# Reading a charged helical surface: mutations in an antibody Fv against a NIPSNAP family protein

The target is a NIPSNAP family containing protein from Bacteria, and the binder is an antibody Fv. The site poses a mixed chemical problem. It is made of helices whose exposed faces carry acidic and basic side chains close together, with asparagines between them and a small nonpolar patch of alanine and tryptophan at one side. A binder must pair each charge with its opposite, satisfy the polar groups and still find something greasy to cover. These structures and their effects on binding are all computed by modelling the interface, not measured, so whether any design really binds is unknown.

Target sequence: MQITCFIRYEIDPFQLDNFRAYADNWSRIIPRCGGHLVGYFLPHEGSNFVAWCLIAFDSLSAYETYRQRLRADADGRANFEWAQTQRFILREERQFTRTVDSTFAQPAQPALPVAPAPLTSPTE

Starting design: VH: QVQLVESGGGLIQPGGSLRLSCAVSGFTFSYASMTWVRQAPGKGLEWVSVINERGQTNYADSVVGRFTISRDNSKNTLYLQMNSLRAEDTAVYYCASTSDILLGINSLFYWGQGTLVTVSS VL: DIQMTQSPSTLSASVGDRVTITCRASQSILFRLAWYQQKPGKAPKLLIYDADELQSGVPSRFSGSGSGTEFTLTISSLQPDDFATYYCQQALQYNRLTFGQGTKVDIK

A model of the two together, with the target as the first chain:
């Protein structure tokens, strides 16, 4: 994946459950339109209104094809229209970035065993 | 095993008040949205109110201003305070919940057996 | 509010019949539809969520389909345990749930 689109959302904090449903709707729609949905990331601690979405593509040309498919997708249009009607997305910012390929979507690795600290003497 | 157990129903005169409780066990209560659904005798299901895991609430138009939903996560208990009761509030009141695992799905995975509220003179 | 309309209101069927119930939404709910079964004197039970996902423990003779505004619950071969009332519910908006008026499946 050459390109990753970072979408920063500012969300109505009283409608985060609607935004969660909006995000989950994309789980079927974005992939069938050719987007590599990396994930949606909701506020948990800290800010109560900032969410993120990351979508990866092989190229900007692939992104343009994806956008055409997305506009033609009936559920995709309905999801956008629903968000517009409910007004739970207050602001949306998009940034296209170049992916460092070796760091992309690495599988989880088992953590190395943690040895107990020696009980010699406290340094503090 | 998930259990939702409603209590507090009974016979009350119009204009009266009741408080319903729903005791919850068998899943992580603090992760789920909690819902009251009522069913008048011989009628269909009617959504009454919802409270999410953050304490945000909403109400059906037929009950707004009269009913108050609340939750106590330390006691795993959902409440419905019903004021200014009317004859049309007569129904079985069900407590229902979303999943604590399948987050983002608003279907009602768990239901109690209901408590009857009768409002009559 | 998103209004949900079921049809038929009542149907009569025999054991072994294929039964189809439809549910129509007043606006698109994408695939966010739930189906519930309710027997007399009992609480509703979730059968299907997200239009076509079978809940754990529900027999495979139940299936759901549809998206947008039109949805179908199908029982491929009706069993004695399936005589009940069925409700659809839009599950797109969590904070204003709406149910269909119900479909009663009676023994013929």
């Amino acid at each position: 994946m050459q390109i990753t689109c970072f979408i920063r959302y500012e969300i109505d904090p009283f409608q985060l459950d609607n935004f969660r449903a909006y995000a989950d709707n994309w789980s079927r729609i974005i992939p069938r339109c050719g987007g590599h949905l990396v994930g949606y990331f909701l506020p948990h601690e800290g800010s109560n209104f900032v969410a993120w979405c990351l979508i990866a593509f092989d190229s900007l040309s692939a992104y343009e094809t994806y956008r055409q498919r997305l506009r033609a997708d009936a559920d995709g249009r309905a999801n956008f229209e629903w968000a517009q009607t409910q007004r739970f997305i207050l602001r949306e910012e998009r940034q296209f970035t170049r992916t460092v390929d070796s760091t992309f979507a690495q599988p989880a690795q088992p953590a190395l065993p943690v040895a107990p600290a020696p009980l010699t003497s406290p340094t503090e | 095993q998930v259990q939702l157990v409603e209590s507090g129903g009974g016979l009350i005169q119009p204009g009266g008040s009741l408080r319903l409780s729903c005791a919850v066990s068998g899943f992580t209560f603090s992760y789920a949205s909690m819902t009251w659904v009522r069913q008048a005798p011989g009628k269909g299901l009617e959504w009454v109110s919802v409270i999410n895991e953050r304490g945000q609430t909403n109400y059906a138009d037929s009950v707004v201003g009269r009913f108050t939903i609340s939750r106590d996560n330390s006691k795993n208990t959902l409440y419905l305070q019903m004021n200014s009761l009317r004859a049309e509030d007569t129904a079985v009141y069900y407590c229902a919940s979303t999943s604590d695992i399948l987050l983002g799905i608003n279907s009602l995975f768990y239901w109690g057996q209901g408590t009857l509220v009768t409002v009559s003179s | 509010d998103i209004q949900m309309t079921q049809s038929p209101s009542t149907l009569s069927a025999s054991v072994g019949d294929r039964v189809t119930i439809t549910c129509r939404a007043s606006q698109s709910i994408l695939f966010r539809l739930a189906w519930y079964q309710q027997k007399p004197g009992k609480a509703p039970k979730l059968l299907i969520y997200d239009a076509d996902e079978l809940q754990s423990g529900v027999p495979s003779r139940f299936s759901g389909s549809g998206s947008g505004t039109e949805f179908t619950l199908t029982i491929s071969s009706l069993q004695p345990d399936d005589f009940a009332t069925y409700y659809c519910q839009q599950a797109l908006q969590y904070n204003r749930l709406t149910f269909g008026q119900g479909t009663k499946v009676d023994i013929k």

Residues are numbered sequentially along each chain, not by an antibody scheme. In the starting model, heavy-chain Glu53 and Arg54 in CDR-H2 form salt bridges with target Arg20 and Asp17. Light-chain CDR-L1 covers target Asp24, Asn25, Arg28 and the Asp75 to Asn79 stretch, while Asp52 and Glu53 in CDR-L2 pair with target Arg28. In CDR-L3, Leu92 rests on target Trp82 and Tyr94 on target Asp17. This design is the first template.

## 1. Light-chain Phe31 to Trp with Leu92 to Pro

What happens when Phe31 in CDR-L1 becomes a larger aromatic and, at the same time, Leu92 in CDR-L3 becomes a rigid proline?

Result: The double mutant is expected to be a much weaker binder, and the template is kept. In the template, Phe31 packs against target Asn25 and Arg28, and Leu92 against Trp82. The mutant's placement is too uncertain to read new contacts. Proline may disturb the loop's shape, but the two mutations came together, so neither can be blamed alone.

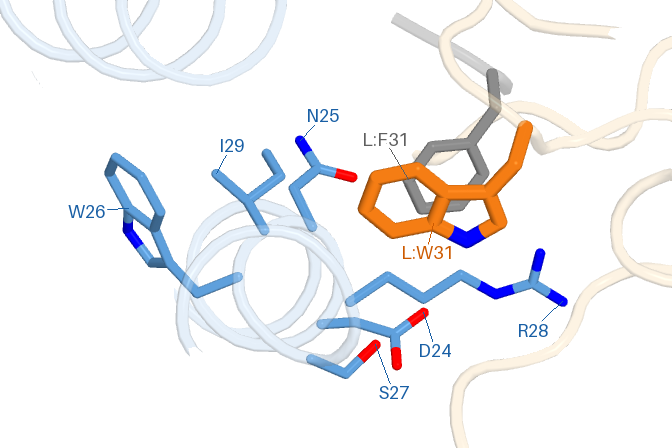
Light-chain Phe31 to Trp, with the old side chain gray, the new one orange and target residues Asp24, Asn25, Trp26, Ser27, Arg28 and Ile29 blue. The close-ups each come from a single predicted structure, whose polar contacts are dashed; the discussion ignores those that don't recur across predictions.

## 2. Light-chain Phe31 to Pro with Arg32 to Glu

Two neighbours in CDR-L1 change: Phe31 loses its ring and Arg32 reverses its charge. Can the loop still serve this surface?

Result: This pair is predicted to be very harmful, and the template stays. Phe31 had packed on target Asn25 and Arg28, while Arg32 formed a salt bridge with Asp24 and a hydrogen bond to Asn25. No trustworthy arrangement replaces them. A glutamate near Asp24 would probably be repelled, though the proline may contribute just as much.

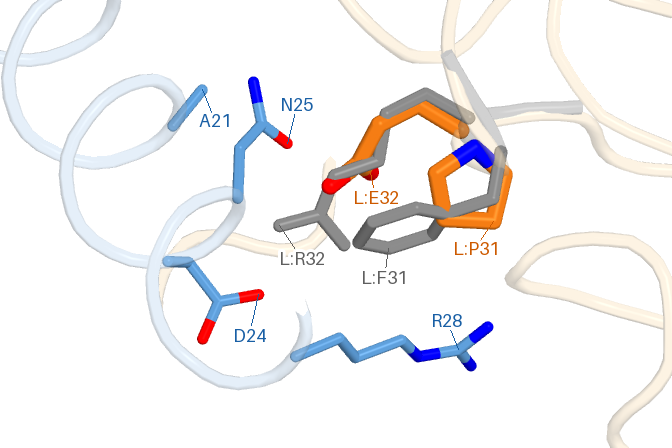
Light-chain Arg32 to Glu and Phe31 to Pro, laid onto the earlier design's pose, with target residues Ala21, Asp24, Asn25 and Arg28.

## 3. Light-chain Ser28 to Phe with Asn95 to Thr

Does a large aromatic at position 28 in CDR-L1 help, when paired with a small polar swap at position 95 in CDR-L3?

Result: The mutant is predicted to be harmless but no improvement, so the template is retained. Ser28 only grazes target Ala78, whereas Phe28 packs against it. Position 95 has no lasting target contact before or after. The added contact with one small alanine perhaps offers little, but the effects of the two mutations are not separated.

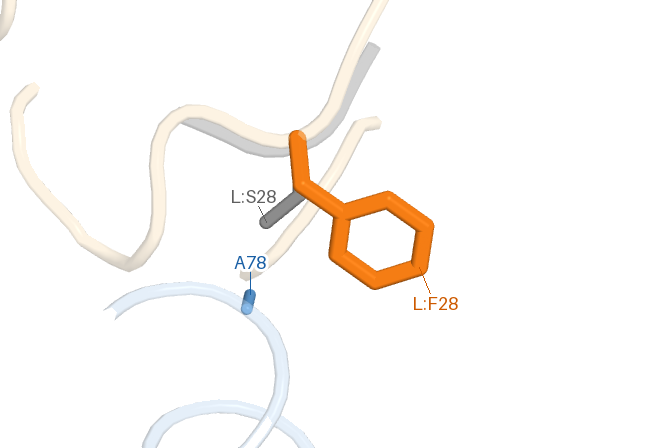
Light-chain Ser28 to Phe beside target Ala78.

## 4. Light-chain Leu30 to Tyr

Leu30 sits in CDR-L1. Would a tyrosine, with a ring and a hydroxyl, do its job?

Result: No; affinity is expected to fall sharply, and the template goes forward unchanged. Leu30 packs on target Asn25, Asp75, Ala78 and Asn79, and the model finds no dependable replacement for those contacts. A likely reason is that a polar aromatic ring does not fit where a compact aliphatic chain did.

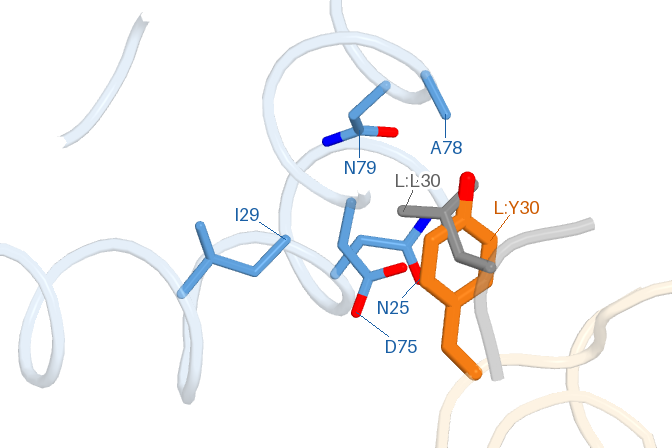
Light-chain Leu30 to Tyr, with target residues Asn25, Ile29, Asp75, Ala78 and Asn79.

## 5. Light-chain Arg32 to Ile

This mutation stands alone: Arg32 in CDR-L1 gives up its positive charge for an aliphatic side chain. How much does the charge matter?

Result: The mutant is expected to be a far weaker binder, so the template is not replaced. Arginine pairs with target Asp24 and hydrogen-bonds to Asn25. Isoleucine can do neither, and its modelled position is unreliable. The result suggests that a positive, hydrogen-bonding side chain is needed beside Asp24.

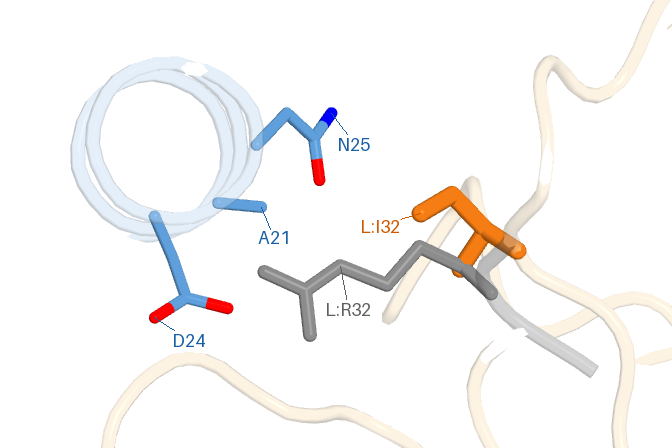
Light-chain Arg32 to Ile, with target residues Ala21, Asp24 and Asn25.

## 6. Heavy-chain Glu53 to Asp

In CDR-H2, Glu53 is shortened to aspartate while its negative charge is kept. Is the shorter acid an adequate substitute?

Result: The change is predicted to be harmless, with affinity about level, and the template is kept. Both acids form a salt bridge with target Arg20 and both lie near the like-charged Asp17. The mutant does lose the neighbouring Arg54 salt bridge with Asp17. Preserving the charge opposite Arg20 may explain why so little changes overall.

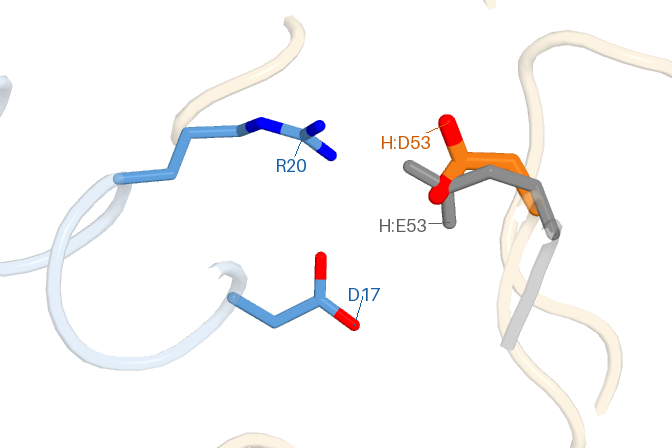
Heavy-chain Glu53 to Asp, with target residues Asp17 and Arg20.

## 7. Heavy-chain Gly104 to Met

Gly104, in CDR-H3, has no side chain. Does a long, flexible, nonpolar one improve matters?

Result: Expected affinity is essentially unchanged, and the template remains in place. Glycine makes only slight contact with target Arg20, Ala21 and Asp24, while methionine packs on Arg20 and Asp24. More contact is not automatically more affinity: a nonpolar chain against two charged residues probably gains little.

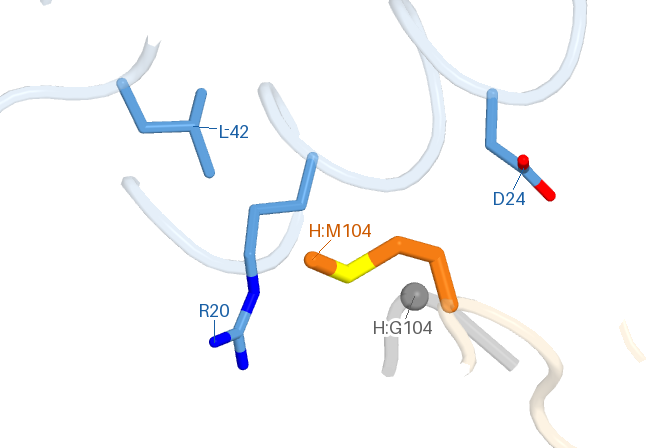
Heavy-chain Gly104 to Met, with target residues Arg20, Asp24 and Leu42.

## 8. Light-chain Leu92 to Asp

Here a greasy side chain in CDR-L3 becomes a charged one. What does position 92 require?

Result: The mutation is predicted to be highly harmful, and the template stands. Leu92 packs on target Trp82, but the aspartate mutant has no reliably modelled contact there. A small, charged side chain is probably a poor partner for the broad nonpolar face of tryptophan.

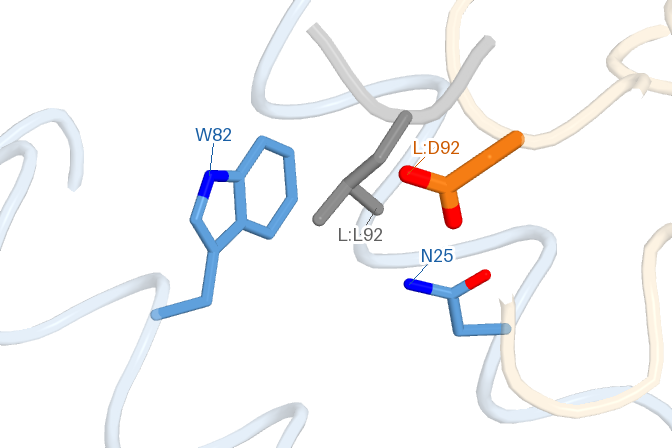
Light-chain Leu92 to Asp, with target residues Asn25 and Trp82.

## 9. Light-chain Leu30 to His

Position 30 in CDR-L1 is tested with histidine, a smaller polar ring than tyrosine. Is it better tolerated?

Result: It is not; the mutant is expected to bind much more weakly, and the template is unchanged. Leucine's packing on target Asn25, Asp75, Ala78 and Asn79 again has no dependable successor. Like tyrosine, histidine replaces an aliphatic chain with a polar ring, which seems not to suit this spot.

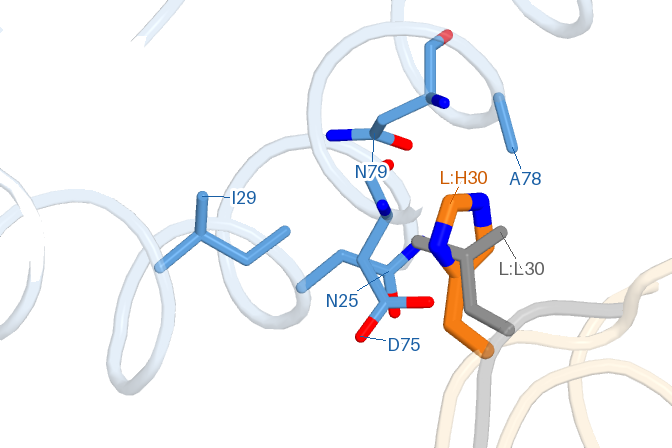
Light-chain Leu30 to His, with target residues Asn25, Ile29, Asp75, Ala78 and Asn79.

## 10. Light-chain Asp50 to Glu

Asp50 in CDR-L2 becomes one carbon longer and stays negative. Does the extra reach count?

Result: The mutation is predicted to be neutral, so the template is not updated. Asp50 lies near target Asp24, an unfavourable pairing of like charges; Glu50 instead makes a light contact with Arg28. That looks better on paper, but the contact is probably too slight to matter much.

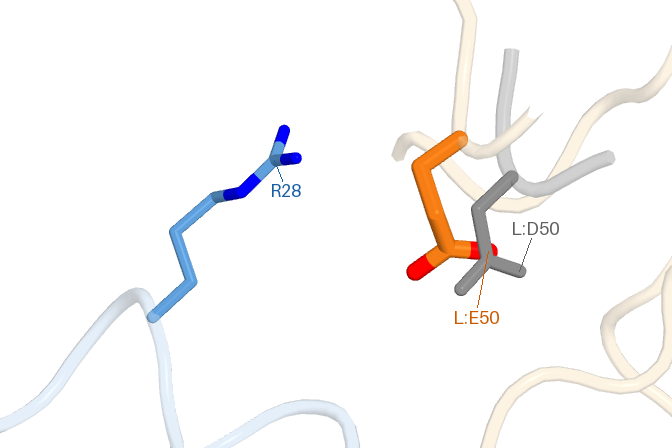
Light-chain Asp50 to Glu beside target Arg28.

## 11. Heavy-chain Leu102 to Arg

In CDR-H3, a nonpolar leucine gives way to a long, positively charged arginine. Can this surface use another positive charge?

Result: Yes, the mutant is expected to be a stronger binder and becomes the new template. Leu102 had no lasting target contact. Arg102 forms a salt bridge with target Asp17 and packs on Arg20, although it also brings like charges together there. The gain probably reflects the attraction to Asp17 outweighing that repulsion.

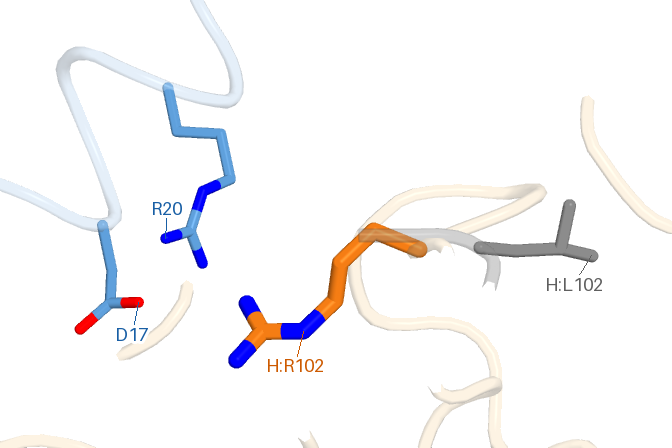
Heavy-chain Leu102 to Arg, with target residues Asp17 and Arg20.

## 12. Light-chain Leu92 to Phe

With Arg102 in place, Leu92 in CDR-L3 becomes phenylalanine. Does an aromatic side chain serve this position?

Result: The mutation is expected to enhance affinity, and this mutant becomes the template. Both side chains pack on target Trp82, but phenylalanine offers an aromatic surface to another aromatic, a plausible source of the gain. Elsewhere, light-chain Phe31 now also packs on Asp75. Heavy-chain Asn52 loses its hydrogen bond and packing with Asp17, and heavy-chain Glu53 no longer sits close to that like charge.

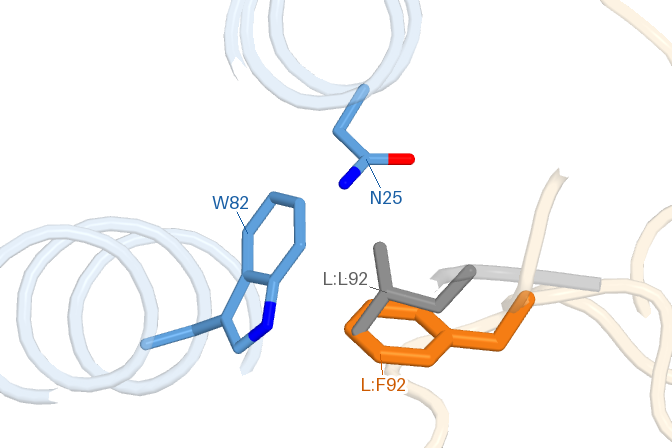
Light-chain Leu92 to Phe, with target residues Asn25 and Trp82.

## 13. Heavy-chain Leu103 to Tyr with light-chain Phe31 to Tyr

Two tyrosines enter, one in CDR-H3 and one in CDR-L1. How does the pair fare?

Result: Together they are predicted to be helpful, and the double mutant is the next template. Tyr31 keeps Phe31's packing on target Asn25, Arg28, Ile29 and Asp75 and adds a side-chain hydrogen bond to the backbone of Asn25. Position 103 has no lasting target contact before or after, while light-chain Tyr94 gains a hydrogen bond to Asn18. The new bond at position 31 is a likely contributor, but the two mutations are not tested apart.

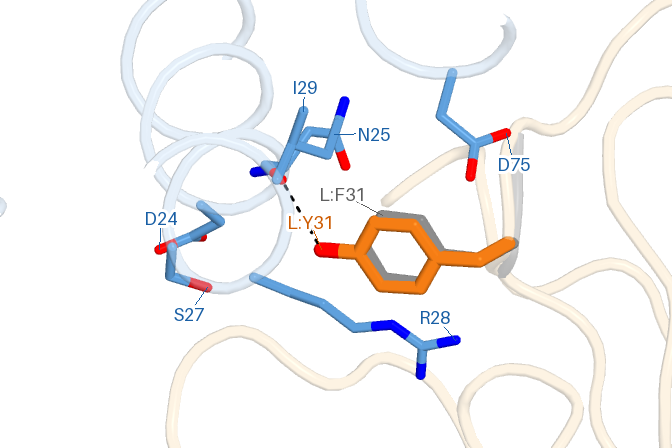
Light-chain Phe31 to Tyr, with target residues Asp24, Asn25, Ser27, Arg28, Ile29 and Asp75.

## 14. Heavy-chain Glu53 to Asp, in the current template

The CDR-H2 mutation from the sixth trial returns in a changed background. Is its effect the same?

Result: This time it is expected to reduce affinity, so the template keeps Glu53. The salt bridge with target Arg20 survives, but Asp53 lies near the like-charged Asp17, and light-chain Tyr94 loses its hydrogen bond to Asn18. There are gains too: Asn52 bonds to Asp17, Arg54 packs on Leu16 and is no longer close to Arg20, and heavy-chain Tyr103 bonds to Arg20. The contacts therefore do not clearly explain the decline.

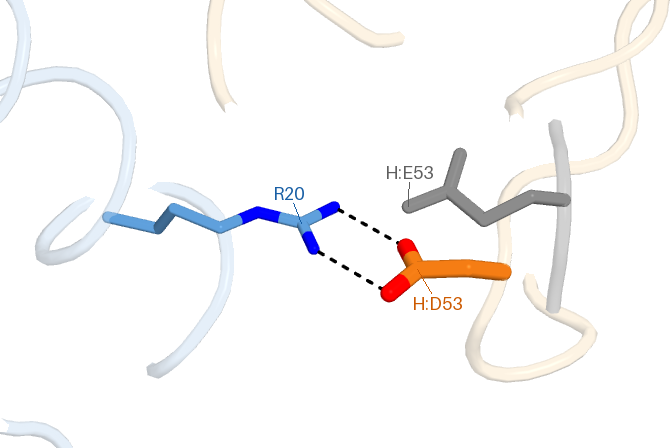
Heavy-chain Glu53 to Asp in the later template, beside target Arg20.

## 15. Light-chain Leu30 to Ile

Position 30 in CDR-L1 now receives leucine's isomer, equally nonpolar but branched differently. Is that close enough?

Result: The mutant is predicted to be about as strong a binder as the template, which is retained. Isoleucine still packs on target Asn25 and Asp75 but loses the packing on Ala78 and Asn79. Its similar size and nonpolar character may be what makes it tolerable.

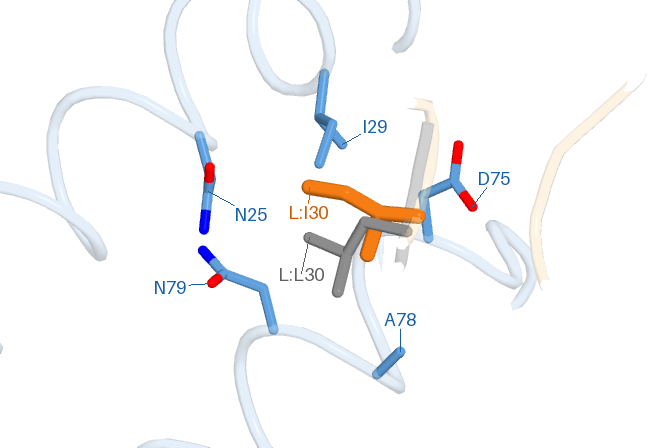
Light-chain Leu30 to Ile, with target residues Asn25, Ile29, Asp75, Ala78 and Asn79.

## The best design

The overall best is the template from the thirteenth trial. It carries heavy-chain Leu102 to Arg and Leu103 to Tyr, with light-chain Phe31 to Tyr and Leu92 to Phe. It is predicted to be a far stronger binder than the starting design.

Final design: VH: QVQLVESGGGLIQPGGSLRLSCAVSGFTFSYASMTWVRQAPGKGLEWVSVINERGQTNYADSVVGRFTISRDNSKNTLYLQMNSLRAEDTAVYYCASTSDIRYGINSLFYWGQGTLVTVSS VL: DIQMTQSPSTLSASVGDRVTITCRASQSILYRLAWYQQKPGKAPKLLIYDADELQSGVPSRFSGSGSGTEFTLTISSLQPDDFATYYCQQAFQYNRLTFGQGTKVDIK

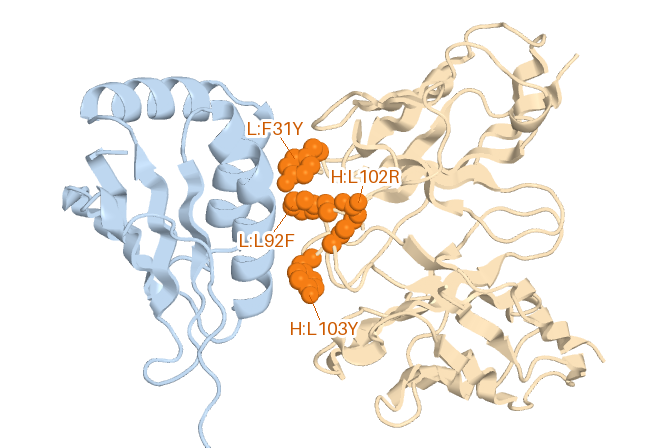
The whole final complex, with the target pale blue, the binder pale orange and the side chains that differ from the start shown as orange spheres.

## What this target wants from a binder

The predictions favor matching the charges first. Light-chain position 32 calls for arginine, which reaches target Asp24 and Asn25; isoleucine alone was costly there. Heavy-chain position 53 wants an acid facing Arg20, with glutamate the safer choice because aspartate's effect depended on the background. Heavy-chain Arg54 pairs with Asp17, and light-chain Asp52 with Arg28. Arginine at heavy-chain position 102 was helpful when introduced, though its bridge to Asp17 does not appear among the final model's main contacts.

They also favor covering the nonpolar patch. Light-chain position 92 wants a hydrophobic side chain against Trp82, with phenylalanine preferred to leucine and aspartate best avoided. Position 30 suits leucine or isoleucine, not the polar rings of tyrosine or histidine. At position 31, tyrosine looks attractive for combining packing with a hydrogen bond, but every mutation there came with a partner, so that preference remains tentative.

Finally, extra contact alone is a weak guide: methionine at heavy-chain position 104 packed more firmly on the target without any expected benefit.